The target is an archease domain-containing protein from unclassified Candidatus Bathyarchaeota.

Target sequence: MTGYDYPPGGPPADLLVEGKGNTLGEAVANVALGMLNAITPLKGICEREIYTVNADGIDLPSLVFNLLDEILFLNDSEGMTAKSLTVEIDEGKFRASAVGRGERFSAKTHETGIAVKAVTYHMMKIERTIEGYRVLVVFDT

Starting binder sequence: SEEEKEYRKEWREVMRAAIELYKSTDDPELKERALSLIRHLQAMAEKGYPPIKFYGINFKKLTEEDLEKILEIIEKLL

Predicted starting complex, target first:
Amino acid sequence: MTGYDYPPGGPPADLLVEGKGNTLGEAVANVALGMLNAITPLKGICEREIYTVNADGIDLPSLVFNLLDEILFLNDSEGMTAKSLTVEIDEGKFRASAVGRGERFSAKTHETGIAVKAVTYHMMKIERTIEGYRVLVVFDT
Amino acid sequence: SEEEKEYRKEWREVMRAAIELYKSTDDPELKERALSLIRHLQAMAEKGYPPIKFYGINFKKLTEEDLEKILEIIEKLL
Repeated sequence: MTGYDYPPGGPPADLLVEGKGNTLGEAVANVALGMLNAITPLKGICEREIYTVNADGIDLPSLVFNLLDEILFLNDSEGMTAKSLTVEIDEGKFRASAVGRGERFSAKTHETGIAVKAVTYHMMKIERTIEGYRVLVVFDT
Repeated sequence: SEEEKEYRKEWREVMRAAIELYKSTDDPELKERALSLIRHLQAMAEKGYPPIKFYGINFKKLTEEDLEKILEIIEKLL
């Protein structure tokens, strides 16, 4: 089952996001969408701009952390969102690229959710399953 | 704040440079020091990106001496 969800069991003051996909890239993309949806509900976002984010890591956890941190930074610094996001991961080289389609946050048109301060390694899980991939990330709020 | 964004930007640049060095170097001692830097930067991120800037360091060509300076500063903050 592809998508993101907010399962119970995370730290009470933080945000736990679960992403699932047929590929690791899709699962990570869904975690990112879950993070962005919590910040600014995606239902009100239009695909007006296309942008690219790149990240490197030394292992899969650091790659996932760094990619999510790049996306969060772009949201914090420029208000950039994503209605849809495509992530490609080279697991052998621990490299990722993401193409996002969204628009910049505007208080006049978009809803405000919660503030996300940081990506964390706490409870981070990257699993291959029979159905594909499952990724769990806790965000500090 | 604009200052917090600048400190986070600095962290991102150092992390990128450390990973690039880790992947590109054939020197096992330098590789190990780059890995140590990466791990310290990860711990730093979990503590909220303290106000730090690295002056006089060419991140495109990190030396062993540059790594020692960076690690010393970060270790005092952790």

All structures and effects on binding described here are computed predictions, and none has been tested by experiment.

The variant R12Q+Y22A+Y49L is predicted to weaken binding greatly relative to the starting design, which remains the incumbent. Binder R12 forms a salt bridge with target E70 and lies against target F73, while binder Y22 rests on target I58. Glutamine lacks the charge and alanine the ring, so either loss could matter. The variant cannot be placed reliably on the target, leaving its own contacts unknown.

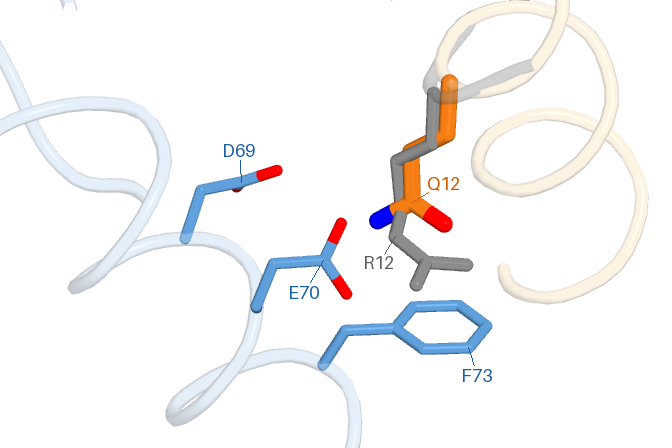
R12Q is overlaid on the incumbent's pose, with the old side chain gray, the new one orange, and target D69, E70 and F73 blue. The close-ups each come from a single predicted structure, whose polar contacts are dashed; a bond that most other predictions lack is treated as absent in the text.

I19Y+K23R+Q42K is predicted to weaken binding sharply, and yields no dependable complex. In the incumbent, I19 lies over target D56 and G57, K23 hydrogen-bonds to the backbone of target G57, K93 and F94, and Q42 meets target Y121. Tyrosine and arginine may be too bulky for these sites, even though arginine preserves the charge.

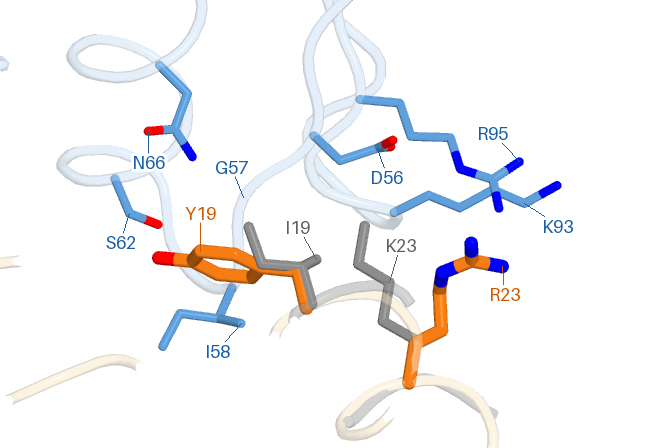
K23R and I19Y are overlaid on the incumbent's pose near target D56, G57 and K93.

With R8M+K9Y+K23S, binding is predicted to weaken greatly. Methionine cannot keep the salt bridge from binder R8 to target D69, and serine is probably too short to reach the target backbone as lysine does. Whether binder Y9 could replace K9 against target F73 is unclear, because the binding mode is uncertain.

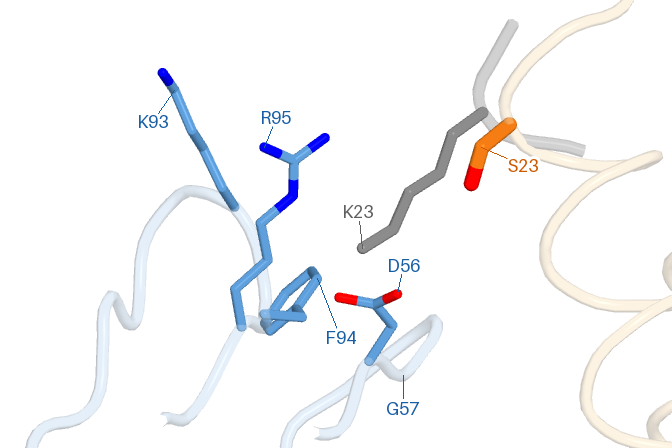
K23S is shown with target G57, K93 and F94.

I19M+K23E+E46R is predicted to weaken binding severely. No trustworthy arrangement emerges, but glutamate at binder position 23 cannot donate lysine's hydrogen bonds and may be repelled by target D56, formerly a salt-bridge partner. The other mutations alter side chains that lie against target D56, G57 and Y121.

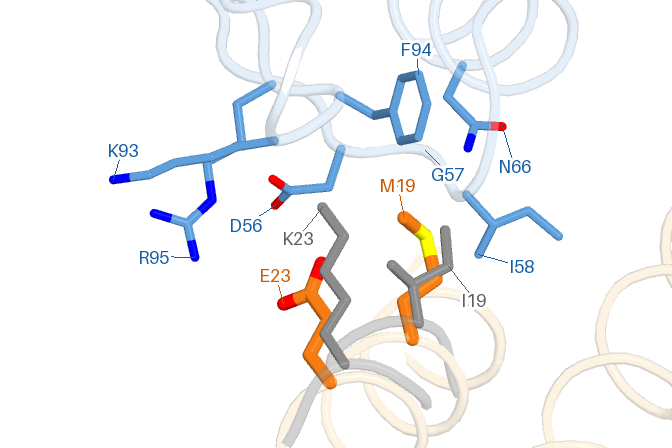
K23E and I19M are superimposed on the incumbent beside target D56, G57 and R95.

For K5H+R8S+Y22V, the prediction is much weaker binding, with no well-defined complex. Binder K5 only grazes target D76, so the likelier costs are removing the R8 salt bridge to target D69 and shortening the side chain that covers target I58.

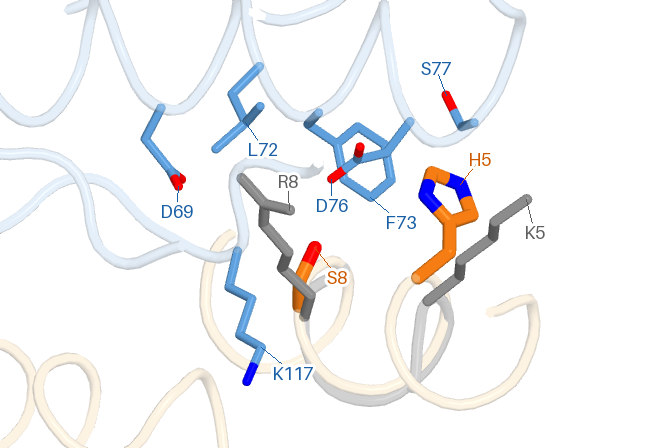
R8S and K5H are overlaid on the incumbent's pose near target D69, F73 and D76.

R12K+R16F+E46Q is predicted to strengthen binding, and becomes the incumbent. Binder R16 had no stable partner, whereas F16 lies against target A55, D56, N66 and E70, plausibly burying surface that a flexible, charged side chain left exposed. Binder K12 keeps the contacts with target E70 and F73 and also engages target D69 through a salt bridge and a backbone hydrogen bond.

These gains appear to outweigh several losses, although no mutation is tested alone. Binder Q46 only brushes target Y121, binder W11 leaves target F65, and the salt bridges from binder K23 to target D56 and binder R39 to target D59 disappear.

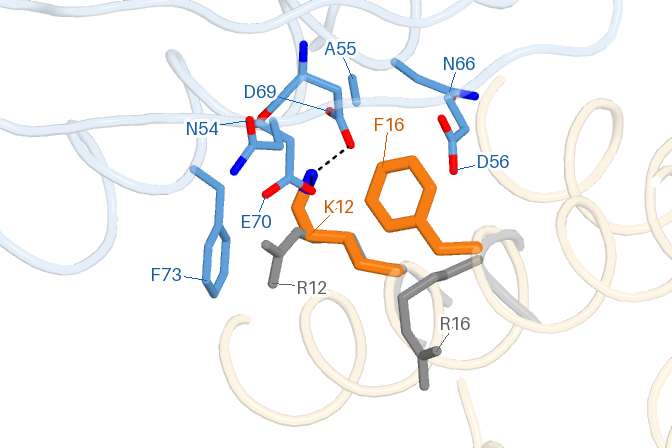
R12K and R16F are shown with target A55, D56, N66, D69, E70 and F73.

Built on this incumbent, A45M+Y49H+F54L is predicted to weaken binding and is set aside. Binder M45 touches target F65 just as alanine does, and binder loop positions 49 and 54 have no lasting target contact before or after. Binder K23 even regains its salt bridge to target D56. The contacts do not explain the decline.

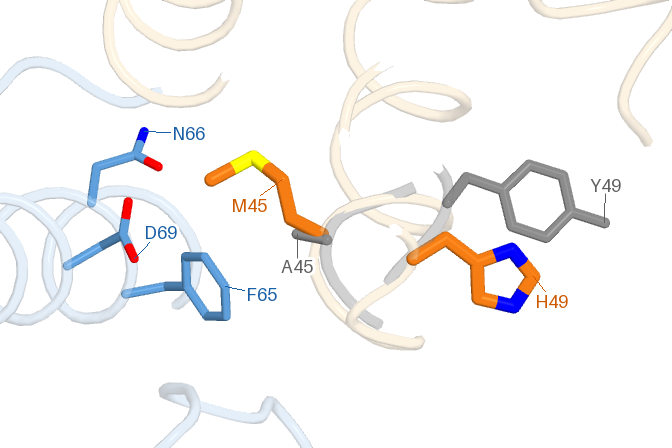
A45M and Y49H appear beside target F65, N66 and D69.

R8F+F16N+Y22L is predicted to weaken binding greatly, leaving the binder without a reliable placement. The incumbent's R8 pairs with target D69 and D76, which phenylalanine cannot do. The variant also gives up the aromatic rings at binder positions 16 and 22, so lost charge and lost packing may both contribute.

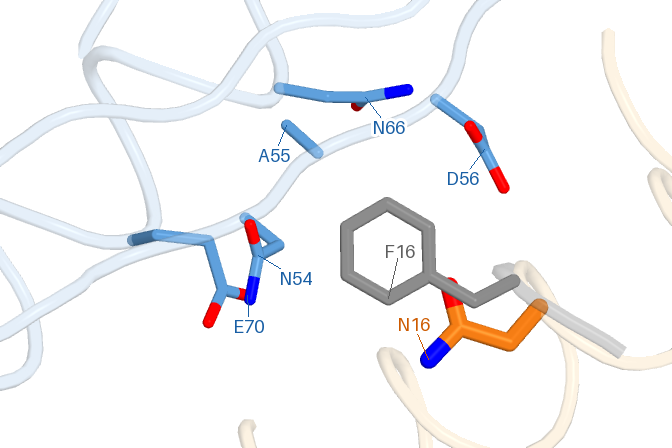
F16N is superimposed on the incumbent near target A55, D56, N66 and E70.

Combining K23L+I38M+Q42M is predicted to weaken binding by a wide margin. Leucine's side chain cannot hydrogen-bond to the target backbone, and the methionines may disturb the fit of binder I38 on target I58 and binder Q42 on target Y121. The modeled complex is too uncertain to distinguish these possibilities.

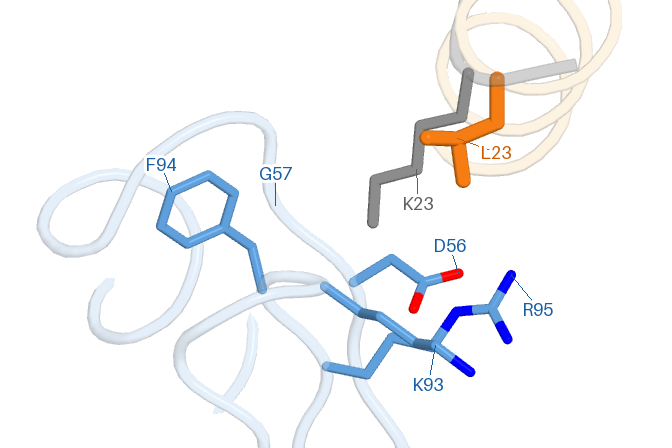
K23L is overlaid on the incumbent's pose beside target G57, K93 and F94.

With V14L+K23R+Q46E, predicted binding weakens sharply, and no clear binding mode remains. Binder V14 has no regular target contact, and Q46E restores the starting residue, so suspicion falls on K23R. Arginine's broad, flat guanidinium group may fit poorly where lysine's compact amino group meets the target backbone, though the mutation is not isolated.

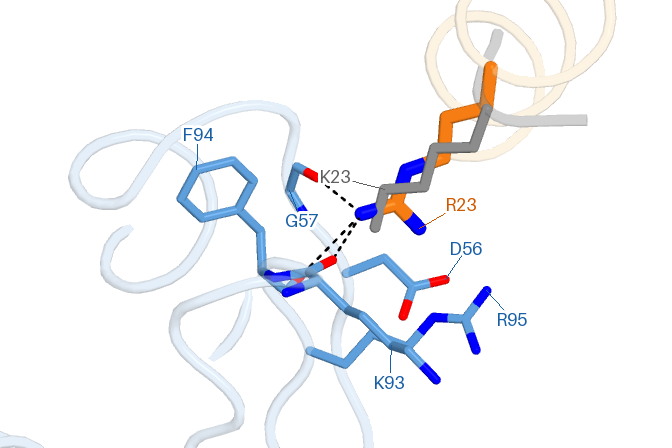
K23R is shown with target G57, K93, F94 and R95.

K12L+F16H+Y22W is predicted to weaken binding severely. Leucine cannot reproduce the salt bridges from binder K12 to target D69 and E70. Histidine and tryptophan keep rings at binder positions 16 and 22 but change their size and polarity, and without a credible complex their fit cannot be judged.

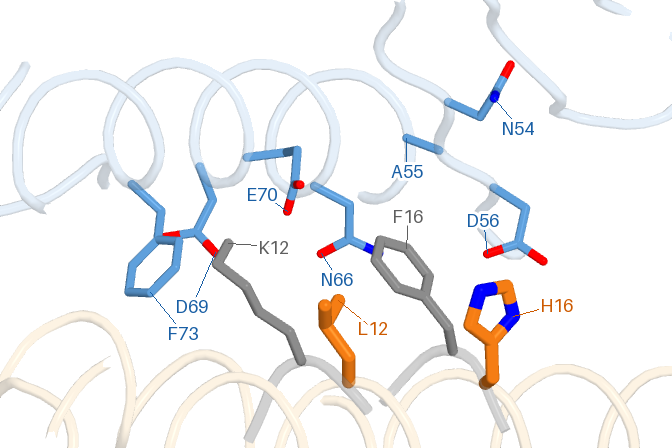
K12L and F16H appear with target D56, N66, D69 and E70.

K5N+A45M+L67I is predicted to strengthen binding greatly, and all three mutations pass into the new incumbent. Binder N5 gives up lysine's hydrogen bond to the backbone of target D76, stays against target S77 and gains target F73. Binder position 45 still meets target F65, while binder I67, in the third helix, has no persistent target contact.

The unchanged binder Q46 now settles against target F65 and Y121 and hydrogen-bonds to the Y121 backbone, suggesting that the second helix sits better. A45M also occurred in a variant predicted to bind more weakly, so it does not ensure a gain by itself.

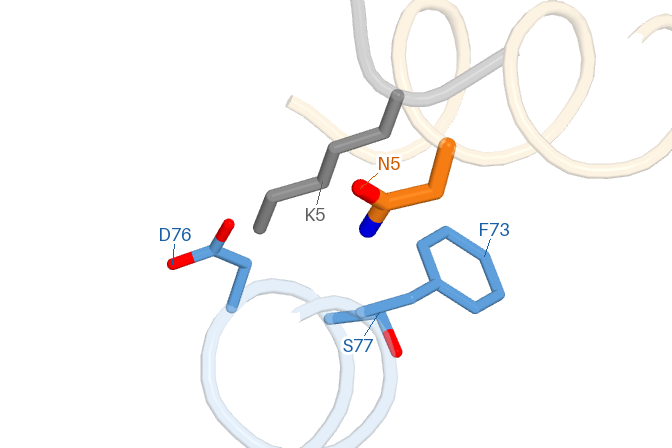
K5N is shown beside target F73, D76 and S77.

Applied to this design, K12R+F16R+A43I is predicted to weaken binding. Binder R12 holds target E70 and F73 but loses D69, and binder R16 keeps none of phenylalanine's packing. Binder position 43 has no stable target partner in either form. Since both arginines are reversions, the result supports the value of K12 and F16 as a pair.

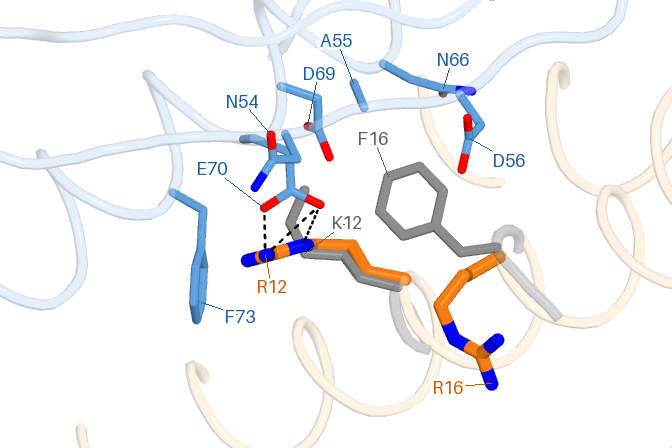
K12R and F16R are shown with target D56, N66, D69, E70 and F73.

M15L+F16R+M45D is predicted to weaken binding greatly. Binder L15, like methionine, only skims target N66, and R16 again loses the ring's contacts. Binder D45 still touches target F65, but placing a carboxylate against a nonpolar ring probably carries a desolvation cost. Nearby, binder Q46 loses its packing against target F65 and T120, as does binder K12 against target E70. The return of the salt bridge from binder K23 to target D56 does not compensate.

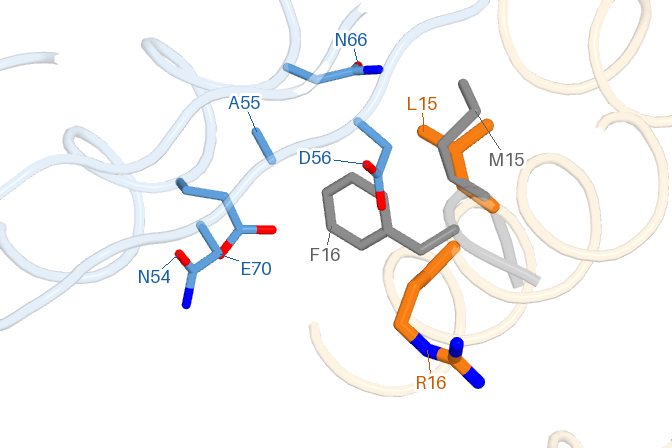
F16R and M15L appear near target A55, D56, N66 and E70.

Under Q42N+M45Q+Q46L, binding is predicted to weaken sharply. Binder Q42 hydrogen-bonds to target Y121 and rests against it, whereas asparagine, one methylene shorter, scarcely reaches it. Binder Q45 stays on target F65, but L46 loses glutamine's contacts with target F65, T120 and Y121, including the backbone hydrogen bond. This patch seems to reward both reach and hydrogen bonding.

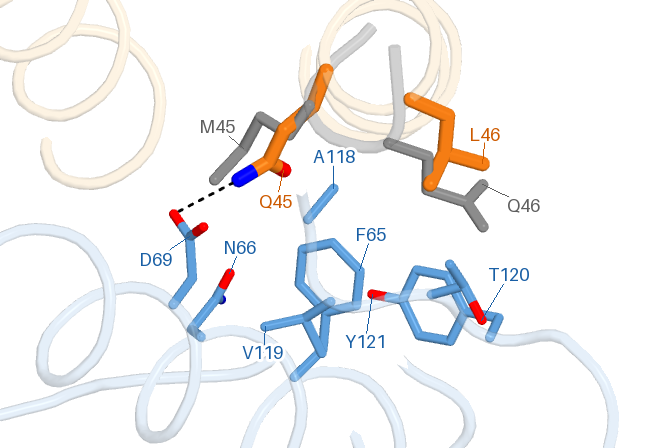
Q46L and M45Q are shown with target F65, T120 and Y121.

R8E+F16L+Y49P is predicted to weaken binding greatly, and gives no reliable complex. Glutamate reverses the charge that pairs with target D76, leucine lacks the flat face of binder F16, and proline cannot make the hydrogen bond that binder Y49 now forms with target D69. Any of these could contribute.

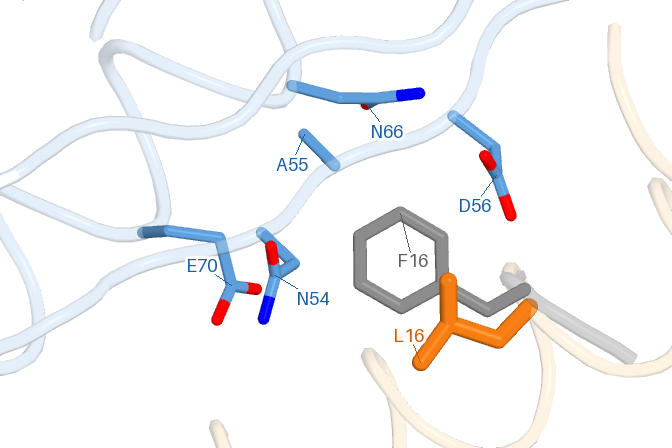
F16L is overlaid on the incumbent's pose near target A55, D56, N66 and E70.

The best design overall carries K5N+R12K+R16F+A45M+E46Q+L67I. It has a confidently modeled interface and is predicted to bind much more strongly than the starting design.

Final binder sequence: SEEENEYRKEWKEVMFAAIELYKSTDDPELKERALSLIRHLQAMMQKGYPPIKFYGINFKKLTEEDIEKILEIIEKLL

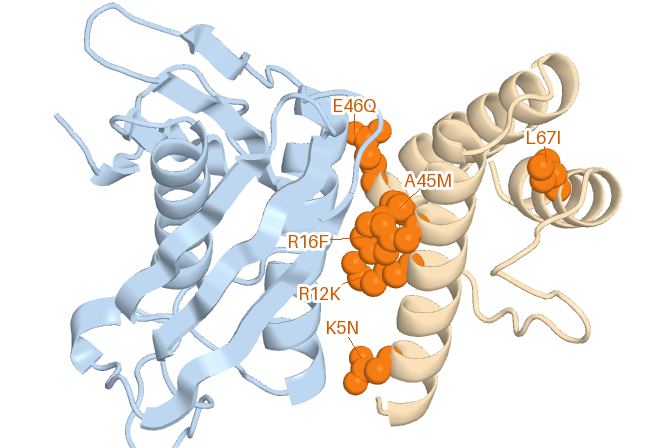
The final complex shows the target in pale blue and the binder in pale orange, with side chains that differ from the start as orange spheres.

The predictions favor a binder whose first helix offers positive charges, R8 and K12, to target D69, E70 and D76, while packing around target F73 together with binder N5. Further along, they favor phenylalanine at 16 and lysine at 23, the latter donating hydrogen bonds to the backbone of target G57 and K93. Binder I19, Y22 and I38 supply nonpolar surface around target I58. On the second helix, the preferred arrangement is a nonpolar residue at 45 against target F65, with glutamines at 42 and 46 long enough to hydrogen-bond to target Y121.

Because the mutations come in groups, these preferences are inferences. With that caution, the predictions argue against removing the positive charges at binder positions 8 and 12, replacing F16 or Y22, exchanging K23 even for arginine, placing an acid at 45, or trading Q42 and Q46 for shorter or nonpolar side chains.